# Side-chain substitutions in a nanobody against a staphylococcal HTH domain protein

The target is a helix-turn-helix (HTH) domain protein from Staphylococcus that binds the mecA promoter region.

Target sequence: MDRQSFTDLIQTKFKMVRIEAGYTQDTMAQTIGLSKKTLVQIEKERVLPNWTTCISICALFRDSEVLNSTFGCDPLEIVSNNFKKSLCISKPCTNK

Starting nanobody: EVQLVESGGGLVQPGGSLRLSCAASGSISGIKFQAWYRQAPGKGRELVAGIQNDGEEAYADSVKGRFTISRDNAKNTLYLQMNSLRPEDTAVYYCAFHQRSYNYIRYRIYWGQGTLVTVSS

In silico complex, binder last:
């Protein structure tokens, strides 16, 4: 999965992940280090989350049913595989 | 502990409607999120609709405008109203309640047994 596709998926699932976790927009913004204004814009799909925000979602909400079913694997494996590709090491979520 | 029992599934023609119910028994203390998931044959399970304690709702894009989640807190019952059904909505639908007890990052999910919805002509 390339970085743009990953970012797009995080945006489209962003609100669902928050609601799944039982968070208000204020609490979510504080948790992941965003302003509430930026969070609202991401949820309205007017702004793409930046890379560090995407990583934070995957790390903090690793157990999210929404993220796990969206990626078909551990969210941190998606992040890790991007780093491995950058280092010419490519092993995506293929292990049984 | 929470026990969940789904009902309301069945065979329906395209364009038809069904209403799923999920009756919860036991203590709902710590439940932060109540949701419907579905799993089609040969597919992974996906979130269809969810509602959190403050009443905010979320829907999968594939069902927006057609499905409505609701709940009756007095009866501890979660509902899914499914309108304008399509063959691709055919799946086993599962009710799930997410409990957050003492580990914020982790939560326990109580699942129902599932109820089959088949949409075909």
């Amino acid at each position: 999965m390339d970085r743009q596709s990953f970012t797009d998926l995080i945006q489209t699932k962003f609100k669902m992940v928050r609601i799944e976790a039982g968070y208000t927009q204020d609490t979510m913004a504080q948790t992941i280090g965003l302003s509430k204004k930026t969070l609202v814009q991401i949820e309205k799909e007017r702004v793409l989350p930046n890379w560090t925000t995407c990583i934070s979602i995957c790390a903090l909400f690793r157990d999210s049913e929404v993220l796990n079913s969206t990626f078909g694997c551990d969210p941190l494996e998606i992040v890790s595989n991007n780093f491995k590709k950058s280092l010419c090491i490519s092993k995506p979520c293929t292990n049984k | 502990e929470v026990q969940l029992v789904e009902s309301g599934g069945g065979l329906v023609q395209p364009g038809g409607s069904l209403r799923l119910s999920c009756a919860a028994s036991g203590s709902i203390s710590g439940i932060k999120f109540q949701a419907w998931y579905r799993q089609a044959p040969g597919k992974g399970r996906e979130l269809v609709a969810g509602i959190q304690n403050d009443g905010e709702e979320a829907y999968a894009d594939s069902v927006k405008g057609r499905f409505t989640i609701s709940r009756d807190n007095a009866k501890n019952t979660l509902y899914l109203q499914m309108n304008s059904l399509r063959p691709e909505d055919t799946a086993v639908y599962y009710c799930a309640f997410h409990q957050r007890s003492y580990n914020y990052i982790r939560y326990r999910i109580y699942w129902g047994q599932g109820t089959l919805v088949t949409v075909s002509s």

The site centres on the target's helical residues K15, M16, R18, I19, E20 and A21 and the loop from G22 to T24, with a second patch around D63, S64, E65 and V66. Nanobody positions are numbered sequentially along the chain. All structures and binding outcomes here are computed predictions, not assay measurements.

Initially, the nanobody's CDR1 and CDR2 cover target I19, and its E56 forms salt bridges with target K15 and R18. CDR3 reaches the loop and the second patch, while framework residues Y37, R45 and W111 meet target E65. Each design is built from, and compared with, the best so far, called the working design.

## R to A at position 100

Substituting R to A at position 100, in CDR3, leaves predicted affinity about level. The arginine hydrogen-bonds to the backbone of target A21, whereas alanine makes no lasting contact. Nanobody Y37 gains a hydrogen bond to target E20, which may compensate. The substitution is not kept.

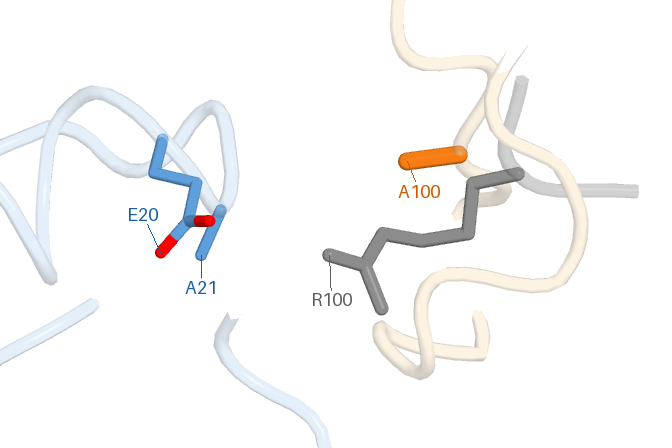
R to A at position 100 near target E20 and A21, with the old side chain gray, the new one orange and target residues blue. In every panel, a dashed line is a polar contact in that particular model; the description keeps to bonds found in a majority of the models.

## R to Y at position 106 and Y to S at position 107

With R to Y at position 106 and Y to S at position 107, predicted affinity hardly moves. These CDR3 substitutions remove a salt bridge to target D63 and packing against target E20, and both new residues merely graze D63. Neither lost contact appears essential, but the working design stays the same.

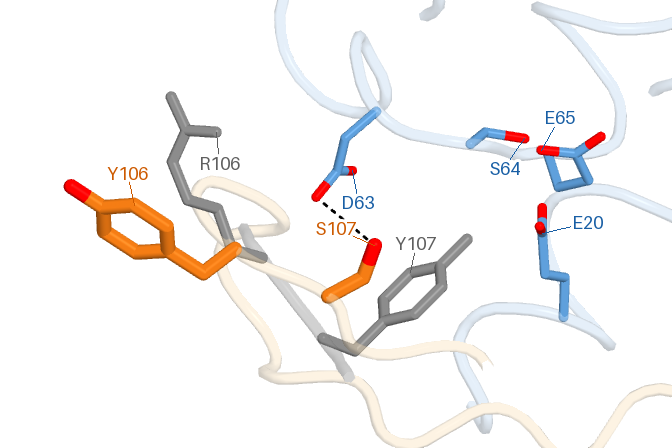
The substitutions at positions 106 and 107, with target E20, D63, S64 and E65.

## Q to N at position 52 and Y to L at position 104

Predicted affinity holds steady after Q to N at position 52 and Y to L at position 104. In CDR2, glutamine lies against target I19 and G22 and hydrogen-bonds to the Y23 backbone; the shorter asparagine reaches only I19. In CDR3, leucine loses the tyrosine's contact with target Y23. These loop contacts seem dispensable here, and the pair is set aside.

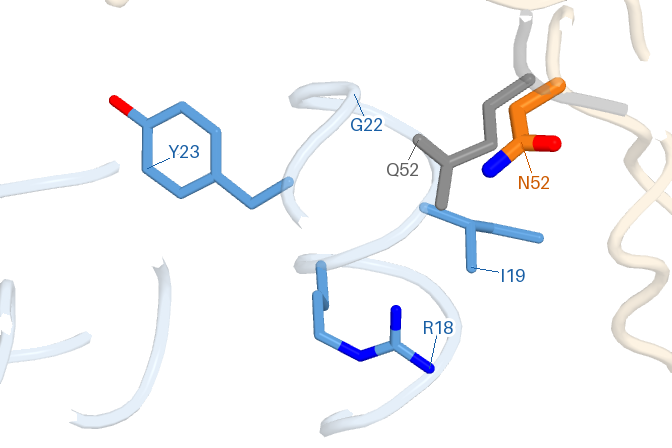
Q to N at position 52, with target R18, I19, G22 and Y23.

## F to W at position 33 and E to D at position 57

When F to W at position 33 is combined with E to D at position 57, predicted affinity falls sharply. Beforehand, F33 in CDR1 rests on target I19 and E20, while E57 in CDR2 only brushes target K15 and I19. The new design has no reliable pose and is dropped. Tryptophan may crowd the helix, although its effect cannot be separated from the aspartate's.

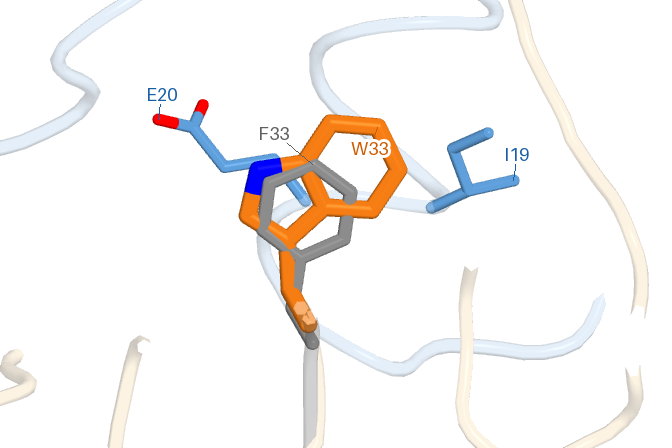
F to W at position 33, with target I19 and E20.

## Q to Y at position 52

On its own, Q to Y at position 52 causes a large fall in predicted affinity, and the nanobody can no longer be placed with confidence. Since the shorter asparagine is tolerated, a plausible reading is that a large, rigid ring does not fit where glutamine meets target I19, G22 and Y23. Glutamine stays.

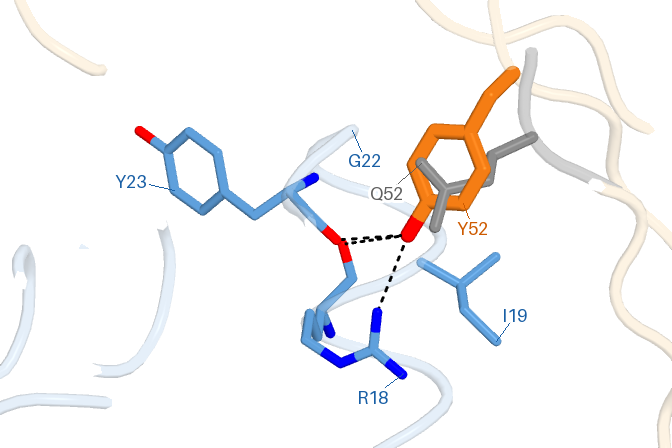
Q to Y at position 52, with target R18, I19, G22 and Y23.

## F to N at position 33 and Y to E at position 107

The design carrying F to N at position 33 and Y to E at position 107 falls far in predicted affinity. Both original rings lie against target E20, and no dependable pose emerges without them. A glutamate near E20 could be repelled, but the asparagine may also be responsible. Neither is retained.

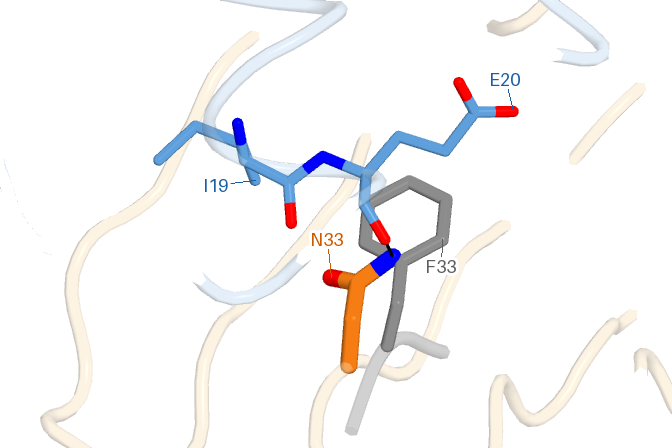
F to N at position 33, with target I19 and E20.

## F to S at position 33

Predicted affinity rises greatly with F to S at position 33. Where phenylalanine packs against target I19 and E20, serine hydrogen-bonds to the backbone of both, and nanobody Y37 gains a hydrogen bond to E20. A small hydroxyl side chain probably lets CDR1 approach backbone groups that a ring can only cover. This becomes the working design.

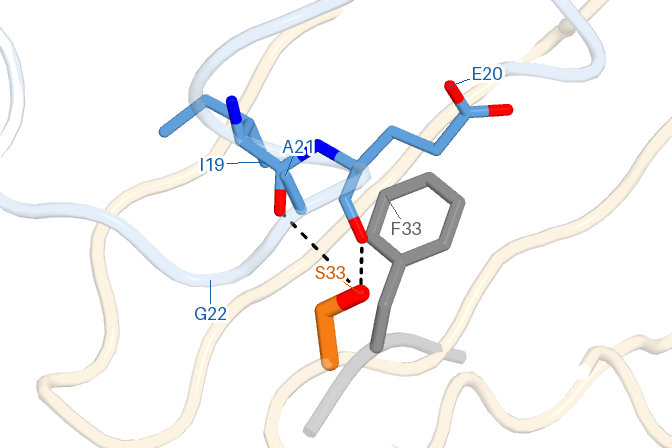
F to S at position 33, with target I19, E20, A21 and G22.

## G to P at position 50 and R to M at position 106

Introducing G to P at position 50 and R to M at position 106 makes little difference to predicted affinity. In CDR2, glycine scarcely reaches target I19, while proline packs against M16, I19 and E20. Methionine gives up the salt bridge to target D63. Hydrogen bonds from nanobody S33 to target I19 and from nanobody R45 to target S69 also disappear, as does an unfavorable approach of nanobody E56 to target E43. Gains and losses may cancel, and the pair is not adopted.

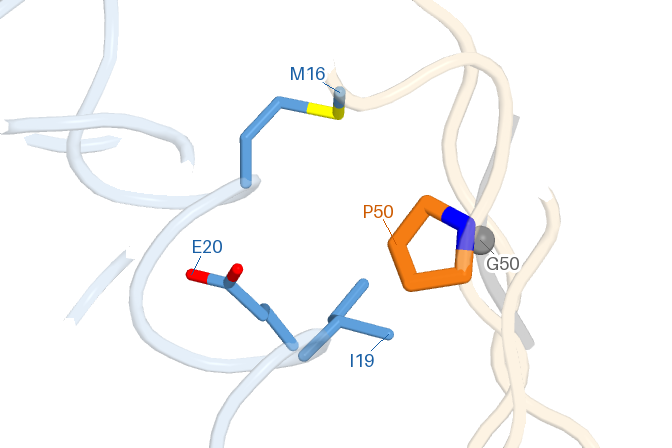
G to P at position 50, with target M16, I19 and E20.

## Q to L at position 52 and A to V at position 58

Together, Q to L at position 52 and A to V at position 58 make predicted affinity rise. Leucine keeps the contacts with target I19 and G22 and trades the backbone hydrogen bond to Y23 for packing. Valine, also in CDR2, extends alanine's contact with target I19 to K15 and M16. Both plausibly bury more nonpolar surface, though their shares are unknown. Both enter the working design.

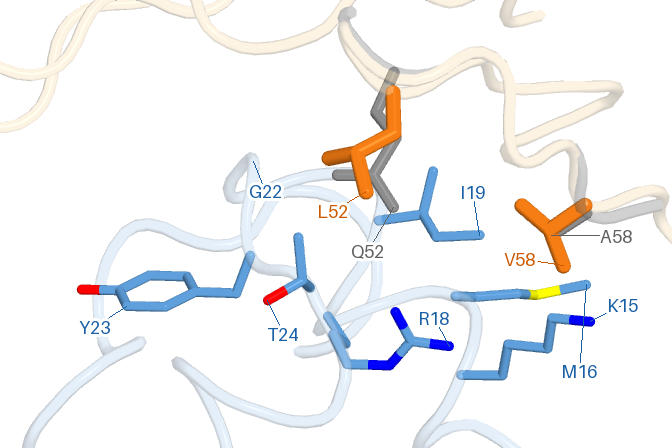
The substitutions at positions 52 and 58, with target K15, M16, I19, G22 and Y23.

## H to R at position 98

H to R at position 98, in CDR3, brings no appreciable change in predicted affinity. Arginine preserves histidine's packing against target E20 and adds a salt bridge, while nanobody Y37 also comes to rest on E20. The cost of stripping water from the charges may offset their attraction. Histidine is kept.

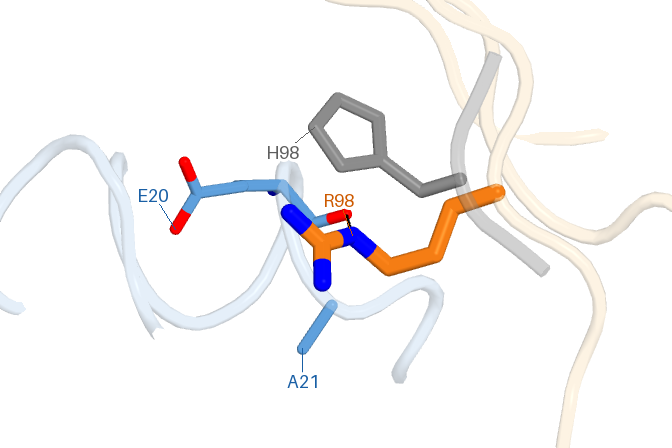
H to R at position 98, with target E20 and A21.

## E to R at position 57 and V to D at position 58

Predicted affinity falls with E to R at position 57 and V to D at position 58. Position 57 remains marginal to the interface. Aspartate still meets target K15 and M16 but loses valine's contact with I19. Nanobody L52 also leaves target Y23, although nanobody I105 gains contact with target L60. A charge on this largely nonpolar patch is the likelier cause, but it is not tested alone. The pair is discarded.

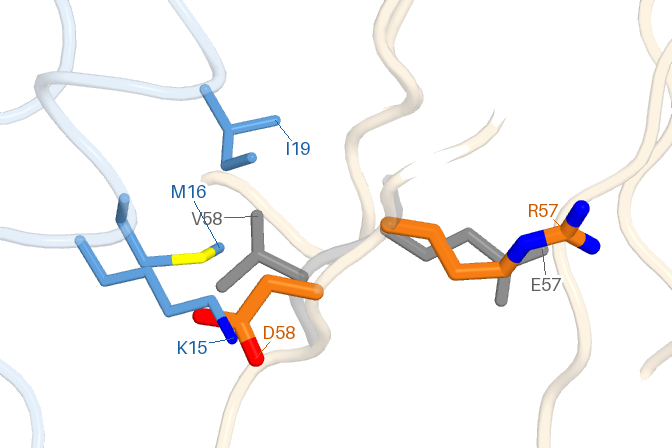
The substitutions at positions 57 and 58, with target K15, M16 and I19.

## H to N at position 98 and R to F at position 100

After H to N at position 98 and R to F at position 100, predicted affinity is essentially unchanged. Asparagine replaces packing on target E20 with a hydrogen bond to its backbone. Arginine, which in the working design both packs on and hydrogen-bonds to target Y23, gives way to a ring that only packs. Nanobody E56 gains packing on target K15, while nanobody R45 loses its salt bridge to target E65. The exchanges appear to balance and are not carried forward.

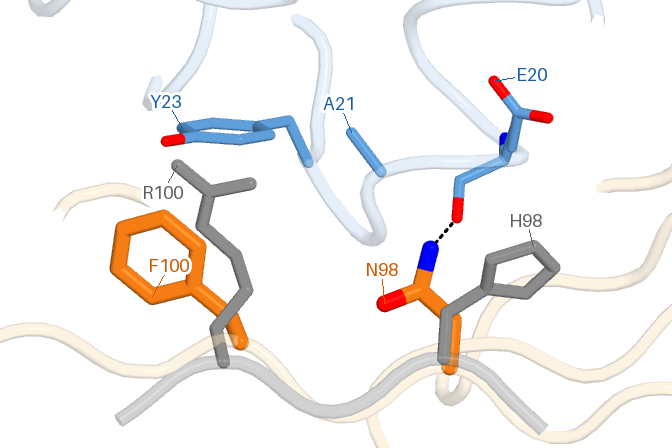
The substitutions at positions 98 and 100, with target E20, A21 and Y23.

## Y to R at position 59 and Y to M at position 107

The pairing of Y to R at position 59 and Y to M at position 107 leaves predicted affinity much as it is. Either residue at 59, in CDR2, only skims target M16. Flexible methionine spreads over target E20, A21 and S64, where tyrosine now packs only on A21. Nanobody I105 gains contact with target L60, but the salt bridge from nanobody R45 to target E65 is lost, perhaps offsetting the wider packing. The working design stands.

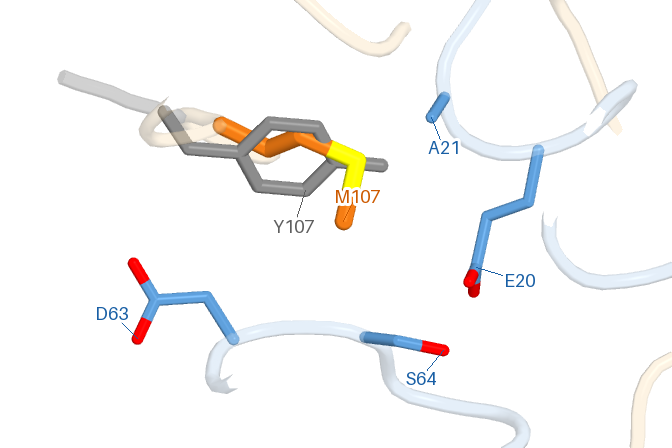
Y to M at position 107, with target E20, A21, D63 and S64.

## Q to S at position 34 and I to V at position 109

With Q to S at position 34 and I to V at position 109, predicted affinity rises. Direct contacts do not explain this: position 34, in CDR1, has no persistent contact before or after, and valine in CDR3 loses isoleucine's faint touch on target D63. The smaller side chains may let the loops settle differently, since nanobody E56 gains packing on target K15 and nanobody H98 gains a hydrogen bond to the target's E20 backbone. Both join the working design.

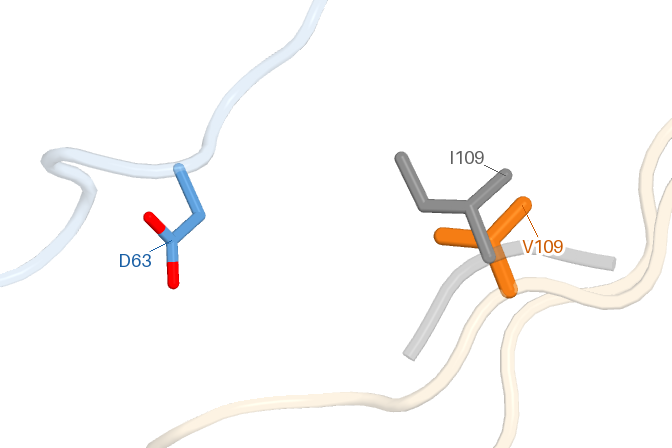
I to V at position 109, with target D63.

## Y to N at position 59 and I to K at position 105

Predicted affinity neither rises nor falls appreciably with Y to N at position 59 and I to K at position 105. The slight contact with target M16 disappears, as does the hydrogen bond from the CDR3 backbone at 105 to target Y23. Nanobody R100 loses a hydrogen bond to target G22 but packs on A21, and nanobody Y37 packs on target E20, possibly making up the difference. Neither substitution is kept.

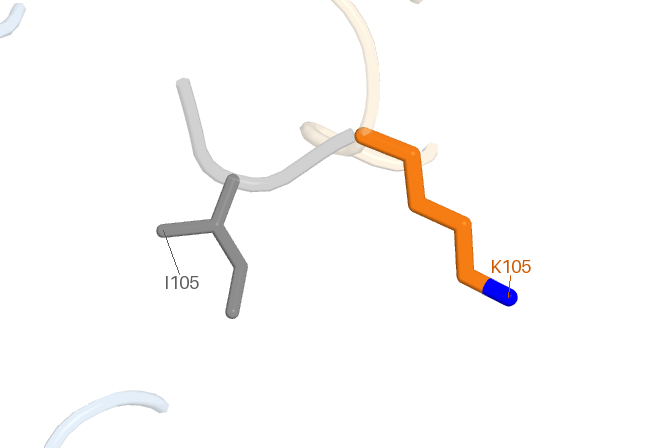
I to K at position 105, with the old nanobody laid onto the new pose and no target residue close enough to draw.

## S to P at position 33 and G to T at position 50

S to P at position 33 with G to T at position 50 produces a steep fall in predicted affinity, and no trustworthy pose remains. Proline lacks the hydroxyl with which serine can bond to the backbone of target I19 and E20. Threonine adds bulk near I19, although an earlier design tolerates proline at 50. That points tentatively to position 33, and the pair is rejected.

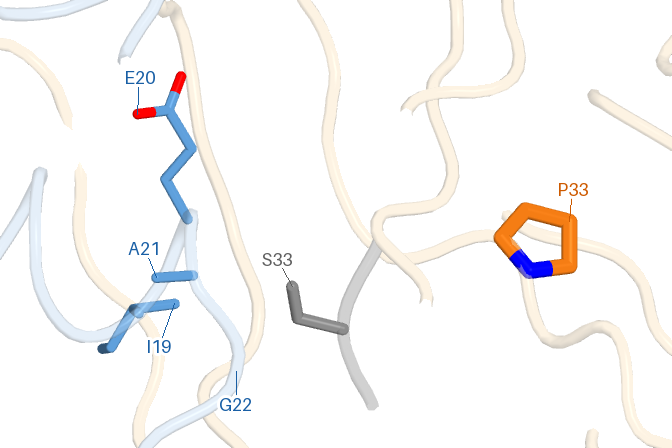
S to P at position 33, with the variant laid onto the earlier design's pose beside target I19, E20, A21 and G22.

## The resulting nanobody

The best design overall carries F to S at position 33, Q to S at position 34, Q to L at position 52, A to V at position 58 and I to V at position 109. Its predicted affinity is far above the starting nanobody's, and its interface is modelled with confidence.

Final sequence: EVQLVESGGGLVQPGGSLRLSCAASGSISGIKSSAWYRQAPGKGRELVAGILNDGEEVYADSVKGRFTISRDNAKNTLYLQMNSLRPEDTAVYYCAFHQRSYNYIRYRVYWGQGTLVTVSS

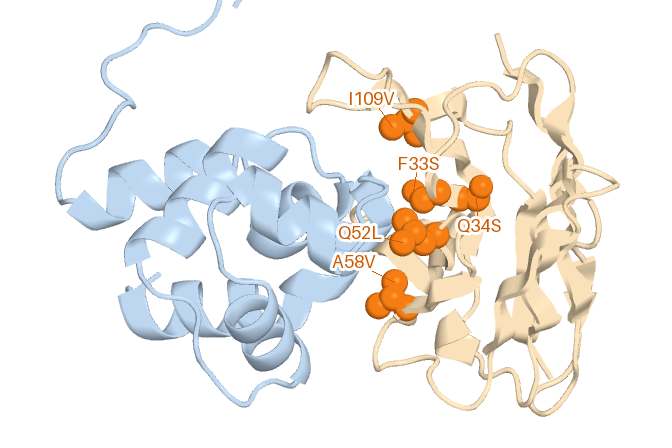
The whole final complex, with the target pale blue, the nanobody pale orange and side chains that differ from the start as orange spheres.

## What this target wants from a binder

The predictions favor close contact with the target from K15 to T24. The clearest preference is for serine at nanobody position 33, bonding to the backbone of target I19 and E20. Moderately sized aliphatic side chains are favored as a pair in CDR2, with L52 on target G22 to T24 and V58 on target K15, M16 and I19. Smaller residues at 34 and 109 also help together, apparently indirectly.

Around this core, nanobody Y37, H98 and Y107 surround target E20, and nanobody E56 pairs with target K15 and R18. The framework residues Y37, W111 and L47 cover target E65 and V66. Of these, only positions 98 and 107 are varied, and both accept some alternatives, as do 59, 100 and 104 to 106. Adding a salt bridge to target E20, or removing the one to D63, has little predicted effect.

The predictions disfavor tyrosine at 52 most clearly. They also caution against tryptophan, asparagine or proline at 33 and acidic residues at 58 or 107, although each of these appears only alongside another substitution.